# Editing a nanobody against a PRD domain protein

The target is a PRD domain protein (TIGR03582 family) from Dielma fastidiosa.

Target sequence: MKLKYLDTILNNSDVSAEVSEEIVRCMKQVDEKLKQLKIEFSDENAEMVFTNHLVALTKRILSKEFIPDLDDSLMEGVSLQAMQLSEELVKDLFESHGCEVNKSELFLVATHIQLYLENRKDGKNNE

Starting nanobody, numbered sequentially along the chain: DVQLVESGGGLVQPGGSLRLSCAASESFFRGNFNAWYRQGPGEQRELVAVILPGSTPQYADSVKGRFTISRDNAKNMVYLLMSNLRPEDTAVYYCNRFPDYPWGQGTQVTVSS

Predicted structure:
């Protein structure tokens, strides 16, 4: 995750300084988890889309206003590995803010992890 | 910024078909998660169809077997082919990736006799 994108994302968001500071702290923790899991995005567009999504997820966690529950059939397209890595990546983000891990939100995070995993298998860039 | 333009909606009888189109600026759809959402009167937007890297398209139970999502990367287009339409499919339909991205105006689908 490119922490340099945080300034741009937060300048485009209508959040208080207090909320902005908490989001920065959370993104640094997620970035450390990415390093531990050795997850790397192959292009800057994919990394920016991921960073923007994680900021938005953090806002939803802070406000406790999650996406509507998704049908299980919609979520069948991500692998077990992508879901497991997604949970490991963001579980503490939910729990440290008094939230239960939300499966539908995990699925959305897992779509980025699935893209990473597919790019590794094929050796293809995300173009 | 990405601008999303949905089209192809209209008034159709039950059992009918429509093909929705979604145009976006360059590279928005290429190689990424792509989706169709819909919003009925007084309801929240719901995800109904997705294209994911490395898998076949997936659908909400309410539309599975009747709707088909597809993507044309060369044209930067995503489509939703809707068949055997029902009154409960009446909604404004939106394309997007994640719900956090700006929404287009959507395209109205009305299924009524």

All structures and binding effects described here come from computation, not measurement.

## Step 1: Leu52→Ile + Pro53→Leu + Asp100→Glu

Problem: How does the starting design respond to these edits in CDR2 and CDR3?

Solution: The modelled interface deteriorates sharply, leaving no reliable pose. Originally, Leu52 rests against target Gly77, Phe107 and Thr111. Pro53 touches target Leu115 and hydrogen-bonds through its backbone to Gln114, while Asp100 forms a salt bridge with target Arg60. Altered branching, a freer backbone or a longer acid could each disturb this fit. The starting design remains the working design.

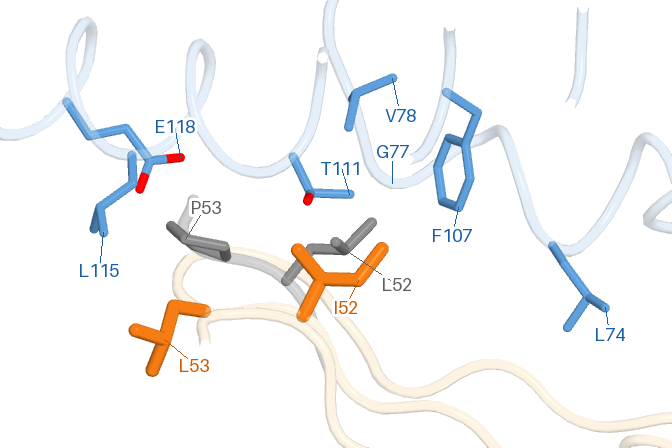
Leu52→Ile and Pro53→Leu near target Gly77, Phe107, Thr111 and Leu115, with old side chains gray, new ones orange and target residues blue. In every panel, a dashed line is a polar contact in that particular model; the text counts only contacts that most of the models share.

## Step 2: Gln58→Asn + Phe98→Leu + Tyr101→Gly

Problem: What follows from shrinking one CDR2 and two CDR3 side chains?

Solution: The set is computed to be strongly unfavorable and is dropped. In the working design, Gln58 lies against target Leu74, Glu76 and Gly77, and Phe98 against Val49, His53, Leu108 and His112. Tyr101 only grazes target Val49 and Asn52. The variant cannot be placed with confidence, and no single edit can be blamed.

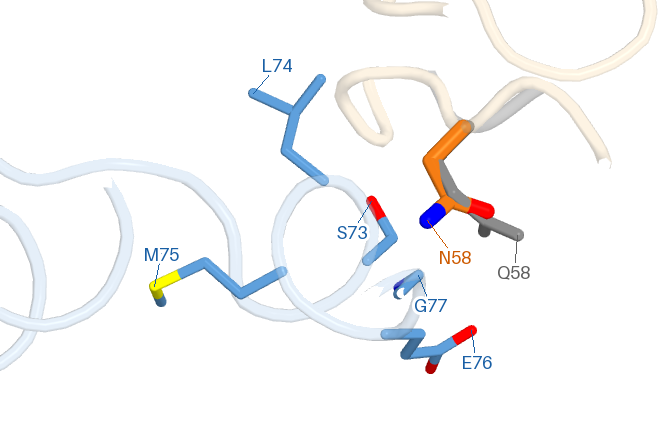
Gln58→Asn near target Leu74, Glu76 and Gly77, with the variant laid onto the earlier pose.

## Step 3: Asn32→His + Gly54→Ser

Problem: Does enlarging these CDR1 and CDR2 residues change predicted binding?

Solution: The variant is predicted to bind far more weakly and is set aside. His32 settles against target Val49, whereas Asn32 brushes Asn45 and Leu115. Ser54, like the glycine, only skims target Glu118. Although some contacts form elsewhere, the binder loses hydrogen bonds from Pro53 to target Gln114 and from Ser55 to Gly77, suggesting a less favorable seating of CDR2.

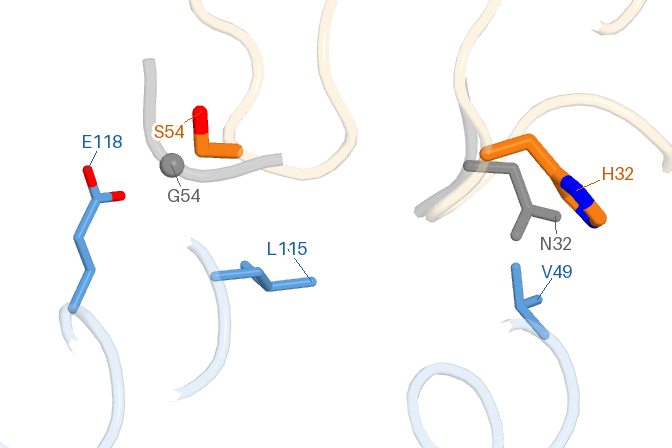
Asn32→His and Gly54→Ser near target Val49, Leu115 and Glu118, with the old binder laid onto the new pose.

## Step 4: Gly31→Gln + Phe33→Thr + Gln58→Val

Problem: How do two CDR1 edits fare alongside a valine in CDR2?

Solution: Together they are expected to reduce affinity greatly, and none is kept. Beforehand, Gly31 lightly meets target Leu115, Phe33 covers Phe107 and Thr111, and Gln58 lies along Leu74, Glu76 and Gly77. Valine offers that stretch no side-chain hydrogen bond, but without a dependable pose the cause stays open.

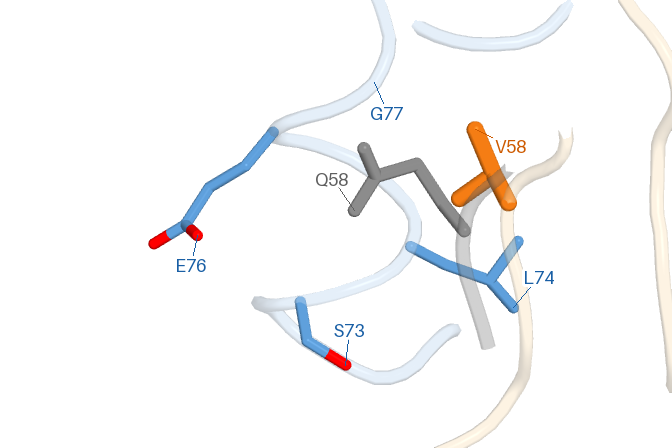
Gln58→Val beside target Ser73, Leu74, Glu76 and Gly77.

## Step 5: Gln58→Ser

Problem: What does a short hydroxyl side chain do at this CDR2 position?

Solution: The modelled interface improves, and this variant becomes the working design. Where glutamine simply leans on the target, Ser58 hydrogen-bonds to the backbone of target Leu74. Neighboring Tyr59 gains a backbone-to-backbone bond with the same residue, and Leu52 trades target Gly77 and Phe107 for Gln114 and Leu115. A short polar group probably suits the exposed backbone where this target helix gives way to a loop.

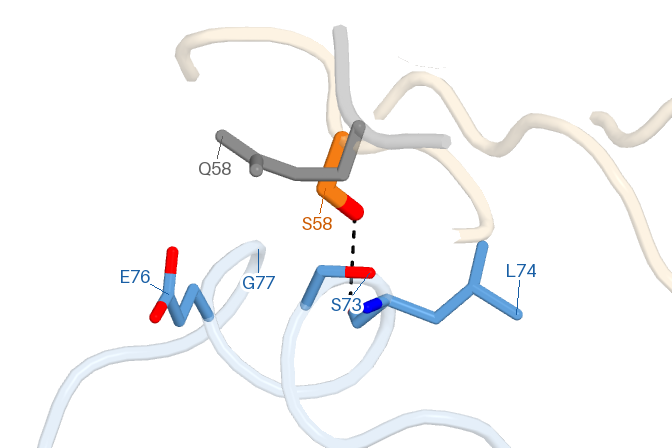
Gln58→Ser beside target Ser73, Leu74, Glu76 and Gly77.

## Step 6: Phe33→Asn

Problem: What happens when an amide replaces this CDR1 ring?

Solution: Predicted binding is essentially unchanged, so the working design stays. Phe33 rests on target Thr111, and Asn33 keeps that contact while adding a hydrogen bond. The pose shifts, bringing Leu52 onto target Gly77 but breaking the bond from Ser27 to target Asn45. Gains and losses appear to cancel.

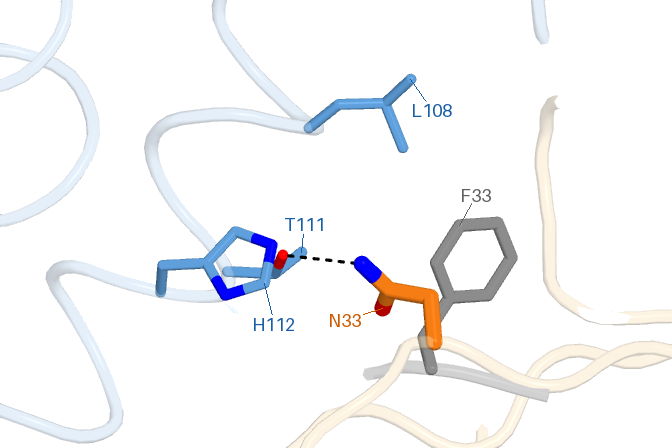
Phe33→Asn near target Leu108, Thr111 and His112, with the old binder laid onto the new pose.

## Step 7: Asp100→Leu

Problem: What is the effect of making this CDR3 acid hydrophobic?

Solution: The edit is computed to be highly unfavorable and is discarded. Asp100 touches target Ala56 and pairs with Arg60, whereas the leucine variant finds no convincing pose. Leucine may fit poorly because it puts nonpolar bulk beside a positive charge that it cannot balance.

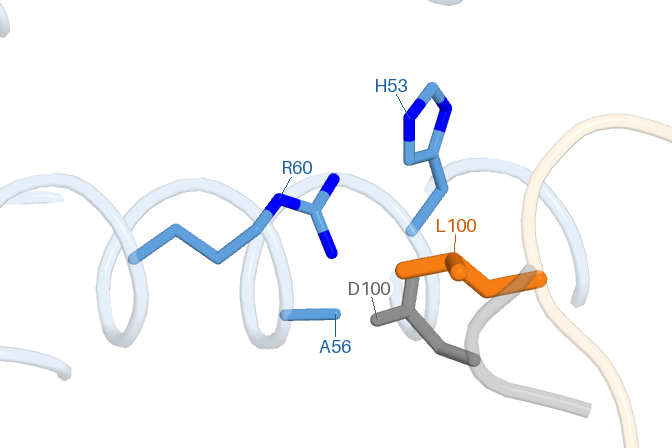
Asp100→Leu near target His53, Ala56 and Arg60, with the variant laid onto the earlier pose.

## Step 8: Ser27→Thr

Problem: Does an extra methyl group matter at this CDR1 position?

Solution: The edit is computed to be about neutral and is not adopted. Both residues hydrogen-bond to target Asn45 through their own backbone, which probably explains why the side chain matters little.

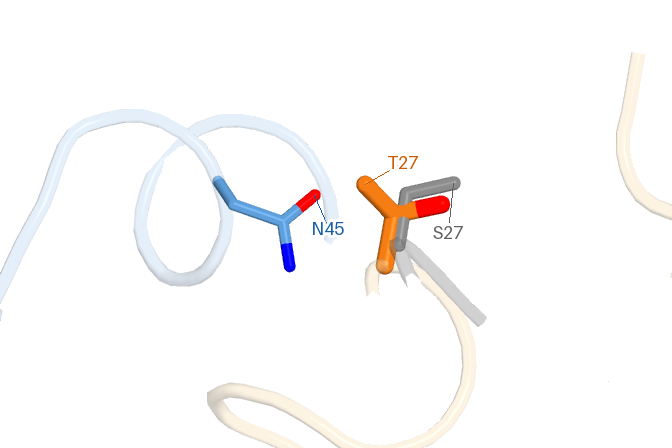
Ser27→Thr beside target Asn45.

## Step 9: Arg30→Tyr + Tyr101→Leu

Problem: How does the design fare with a ring added to CDR1 and one removed from CDR3?

Solution: It is predicted to bind more weakly, so both edits are left behind. The backbone of Arg30 hydrogen-bonds to target Asn45, but Tyr30 only brushes Asp43 and Leu115, and Ser27 also loses its bond to target Asn45. Neither residue at binder position 101 steadily touches the target. A loosened CDR1 is plausible, though an indirect effect of Leu101 remains possible.

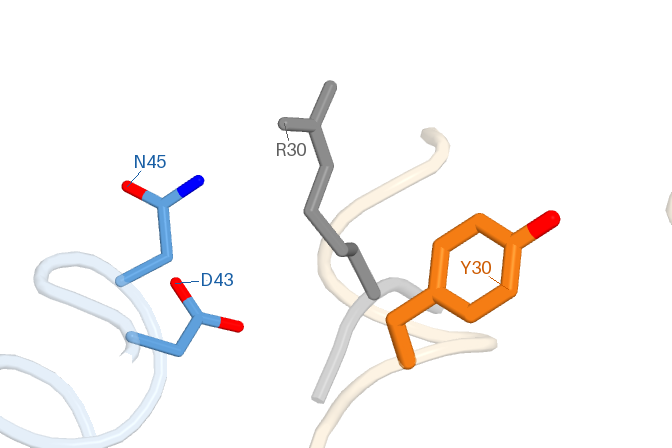
Arg30→Tyr near target Asp43 and Asn45.

## Step 10: Asp100→Asn

Problem: What if this CDR3 residue keeps its shape but loses its charge?

Solution: The modelled interface deteriorates severely, with no trustworthy pose, and the edit is rejected. Asparagine cannot reproduce the salt bridge from Asp100 to target Arg60. In this working design, a side chain of that size seems to need a negative charge.

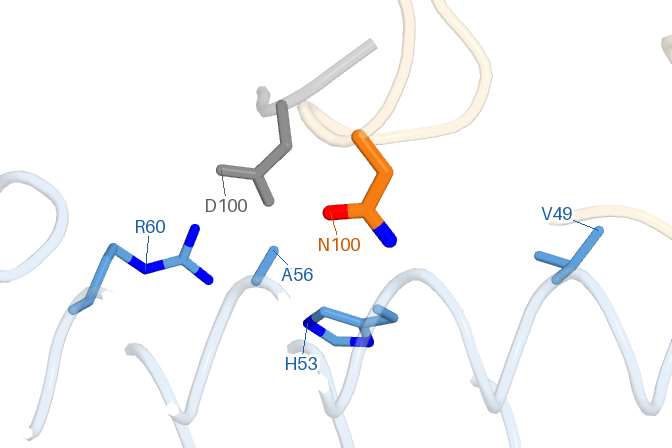
Asp100→Asn near target His53, Ala56 and Arg60, with the variant laid onto the earlier pose.

## Step 11: Pro99→Ser

Problem: What comes of exchanging the CDR3 proline for serine?

Solution: The exchange is expected to reduce affinity substantially, so proline stays. Pro99 sits against target Leu108, while the serine variant's placement is uncertain. Proline probably supplies both a nonpolar surface and a restraint on the loop, and serine would replace neither.

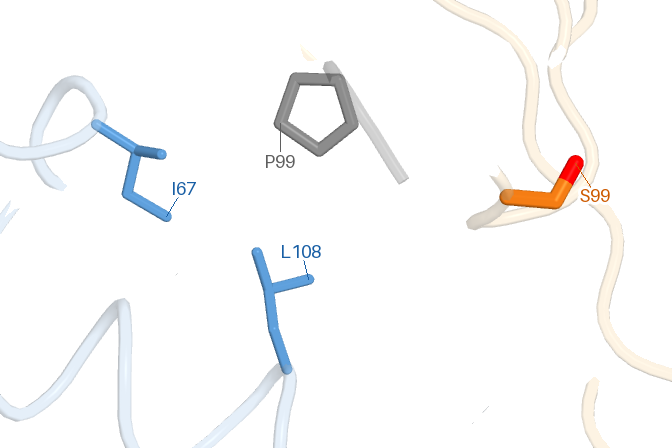
Pro99→Ser near target Ile67 and Leu108, with the variant laid onto the earlier pose.

## Step 12: Gly54→Asp + Ser58→Ala

Problem: How does CDR2 respond to gaining an acid and losing a hydroxyl?

Solution: The pair is computed to be very unfavorable and is not retained. In a shifted pose, Asp54 hydrogen-bonds to target Gln114 but brings a negative charge close to Glu118, which glycine merely skims. Ala58 still touches target Leu74 but lacks serine's bond to its backbone. Repulsion and the missing bond may both contribute.

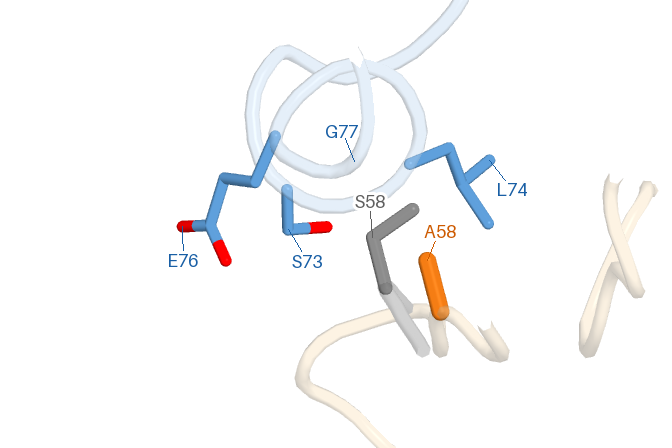
Ser58→Ala beside target Ser73, Leu74, Glu76 and Gly77.

## Step 13: Phe33→Asp

Problem: What does an acid do in place of this CDR1 ring?

Solution: Much weaker binding is predicted, with no credible pose, and the working design stands. Phe33 lies against target Thr111. Because the similarly shaped asparagine is tolerated in step 6, the likely difficulty is burying aspartate's charge against this largely nonpolar helix face.

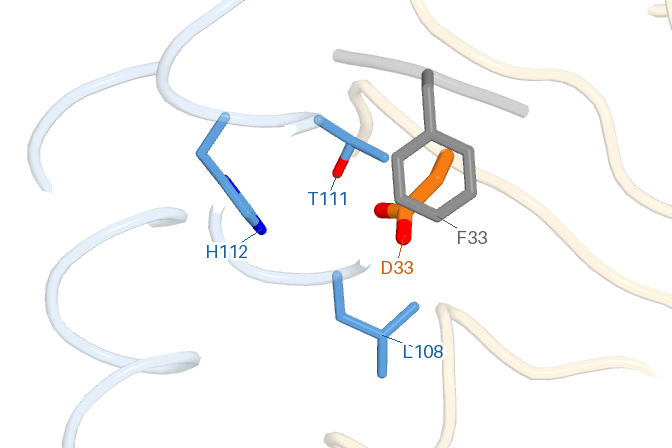
Phe33→Asp near target Leu108, Thr111 and His112.

## Step 14: Phe33→Asn + Gly54→Asn

Problem: What results from placing amides in both CDR1 and CDR2?

Solution: The pair is expected to enhance affinity, and both edits enter the working design. Asn33 adds a hydrogen bond to target Thr111 that phenylalanine cannot make. Asn54 turns glycine's glancing contact with target Glu118 into a hydrogen bond, offering a donor without aspartate's negative charge. The pose shifts, with Leu52 returning to target Gly77 and Phe107 and Ser27 releasing Asn45. Since Asn33 alone is neutral, Asn54 probably supplies the gain, although it may depend on its partner.

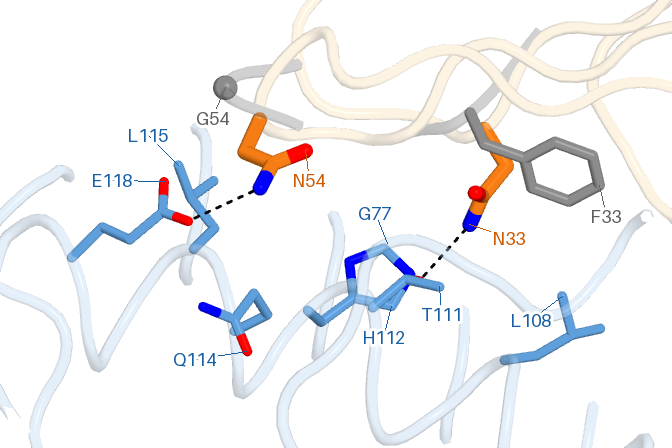
Phe33→Asn and Gly54→Asn near target Thr111, Leu115 and Glu118, with the old binder laid onto the new pose.

## Step 15: Phe98→Leu

Problem: Does it matter whether this CDR3 side chain is aromatic?

Solution: The modelled interface holds about steady, and the working design is unchanged. Leu98 nestles against target Leu70 and Leu108 as Phe98 does in this pose, while Pro99 picks up target His53. The patch appears to accept either hydrophobic shape.

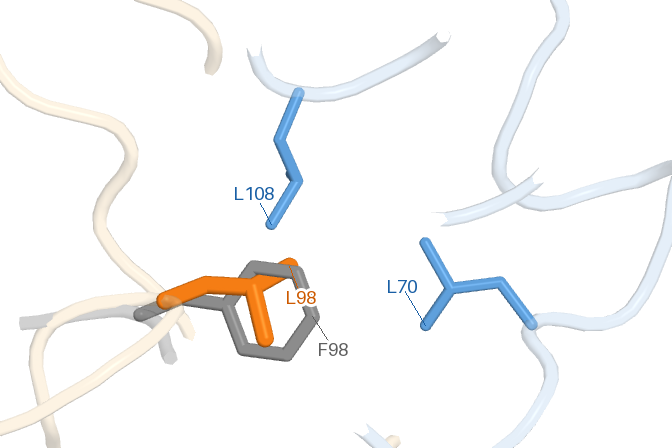
Phe98→Leu beside target Leu70 and Leu108.

## Step 16: Ser58→Asn + Phe98→Leu + Asp100→Gly

Problem: How does a CDR2 amide fare with two smaller CDR3 residues?

Solution: The variant is predicted to bind more tightly, and all three edits are carried forward. Asn58 hydrogen-bonds to the backbone of target Glu76 as well as Leu74, extending serine's reach. Leu98 keeps target Leu70 and Leu108. Gly100 makes no lasting contact, so the salt bridge to target Arg60 disappears, as does one between binder Lys64 and target Glu76.

Leu98 alone is neutral, which points to Asn58, Gly100 or the combination. Glycine may escape the cost of leucine or asparagine at position 100 by leaving no side chain to accommodate, though the surrounding design also differs. Asn58 and Leu98 both appear in step 2, so that loss may reflect Tyr101→Gly or the earlier background.

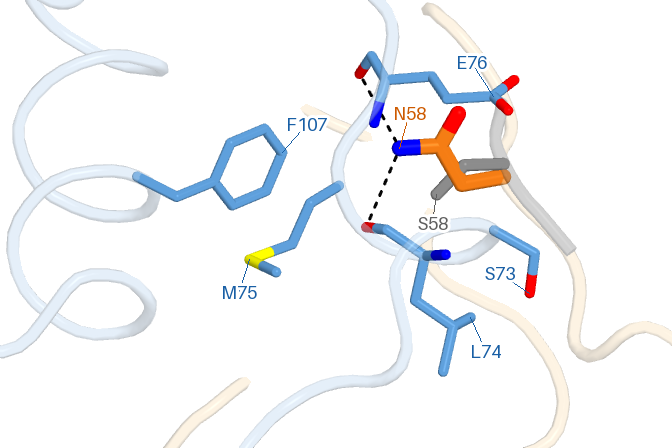
Ser58→Asn beside target Ser73, Leu74, Met75 and Glu76.

## The resulting design

The best design overall comes from step 16 and carries Phe33→Asn + Gly54→Asn + Gln58→Asn + Phe98→Leu + Asp100→Gly. It is predicted to bind far more tightly than the start, with a confidently modelled interface.

Final sequence: DVQLVESGGGLVQPGGSLRLSCAASESFFRGNNNAWYRQGPGEQRELVAVILPNSTPNYADSVKGRFTISRDNAKNMVYLLMSNLRPEDTAVYYCNRLPGYPWGQGTQVTVSS

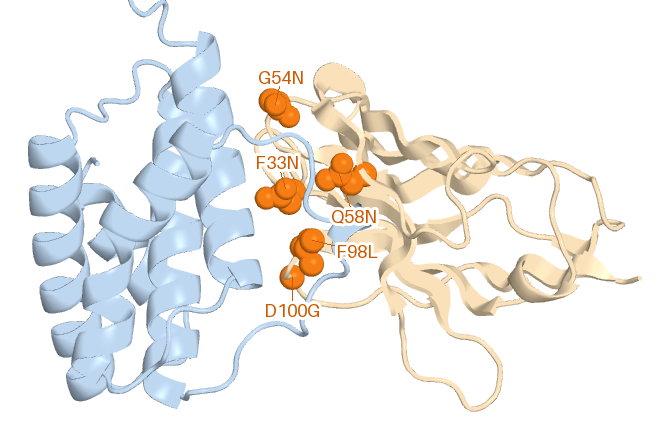
The whole final complex, with the target pale blue, the binder pale orange and the side chains that differ from the start as orange spheres.

## What this target wants from a binder

The predictions favor neutral hydrogen-bonding side chains around a hydrophobic center. At binder position 58, serine or asparagine can engage the target backbone at Leu74, with asparagine also reaching Glu76. Asn54 suits target Glu118, and Asn33 suits Thr111, though it brings no gain alone.

In the center, binder Leu52 and Pro53 cover the target helix from Phe107 to Leu115, and framework Leu47 meets target Leu74. Leucine or phenylalanine at binder position 98 fits target Leu70 and Leu108, with Pro99 beside target Ile67.

The predictions disfavor aspartate at binder position 33, serine at 99, and leucine or asparagine at 100, although the salt bridge to target Arg60 is dispensable in the final, glycine-bearing combination. On evidence from combined edits only, they also argue against an acid facing target Glu118, a nonpolar residue at binder position 58, and replacing binder Arg30 or Tyr101.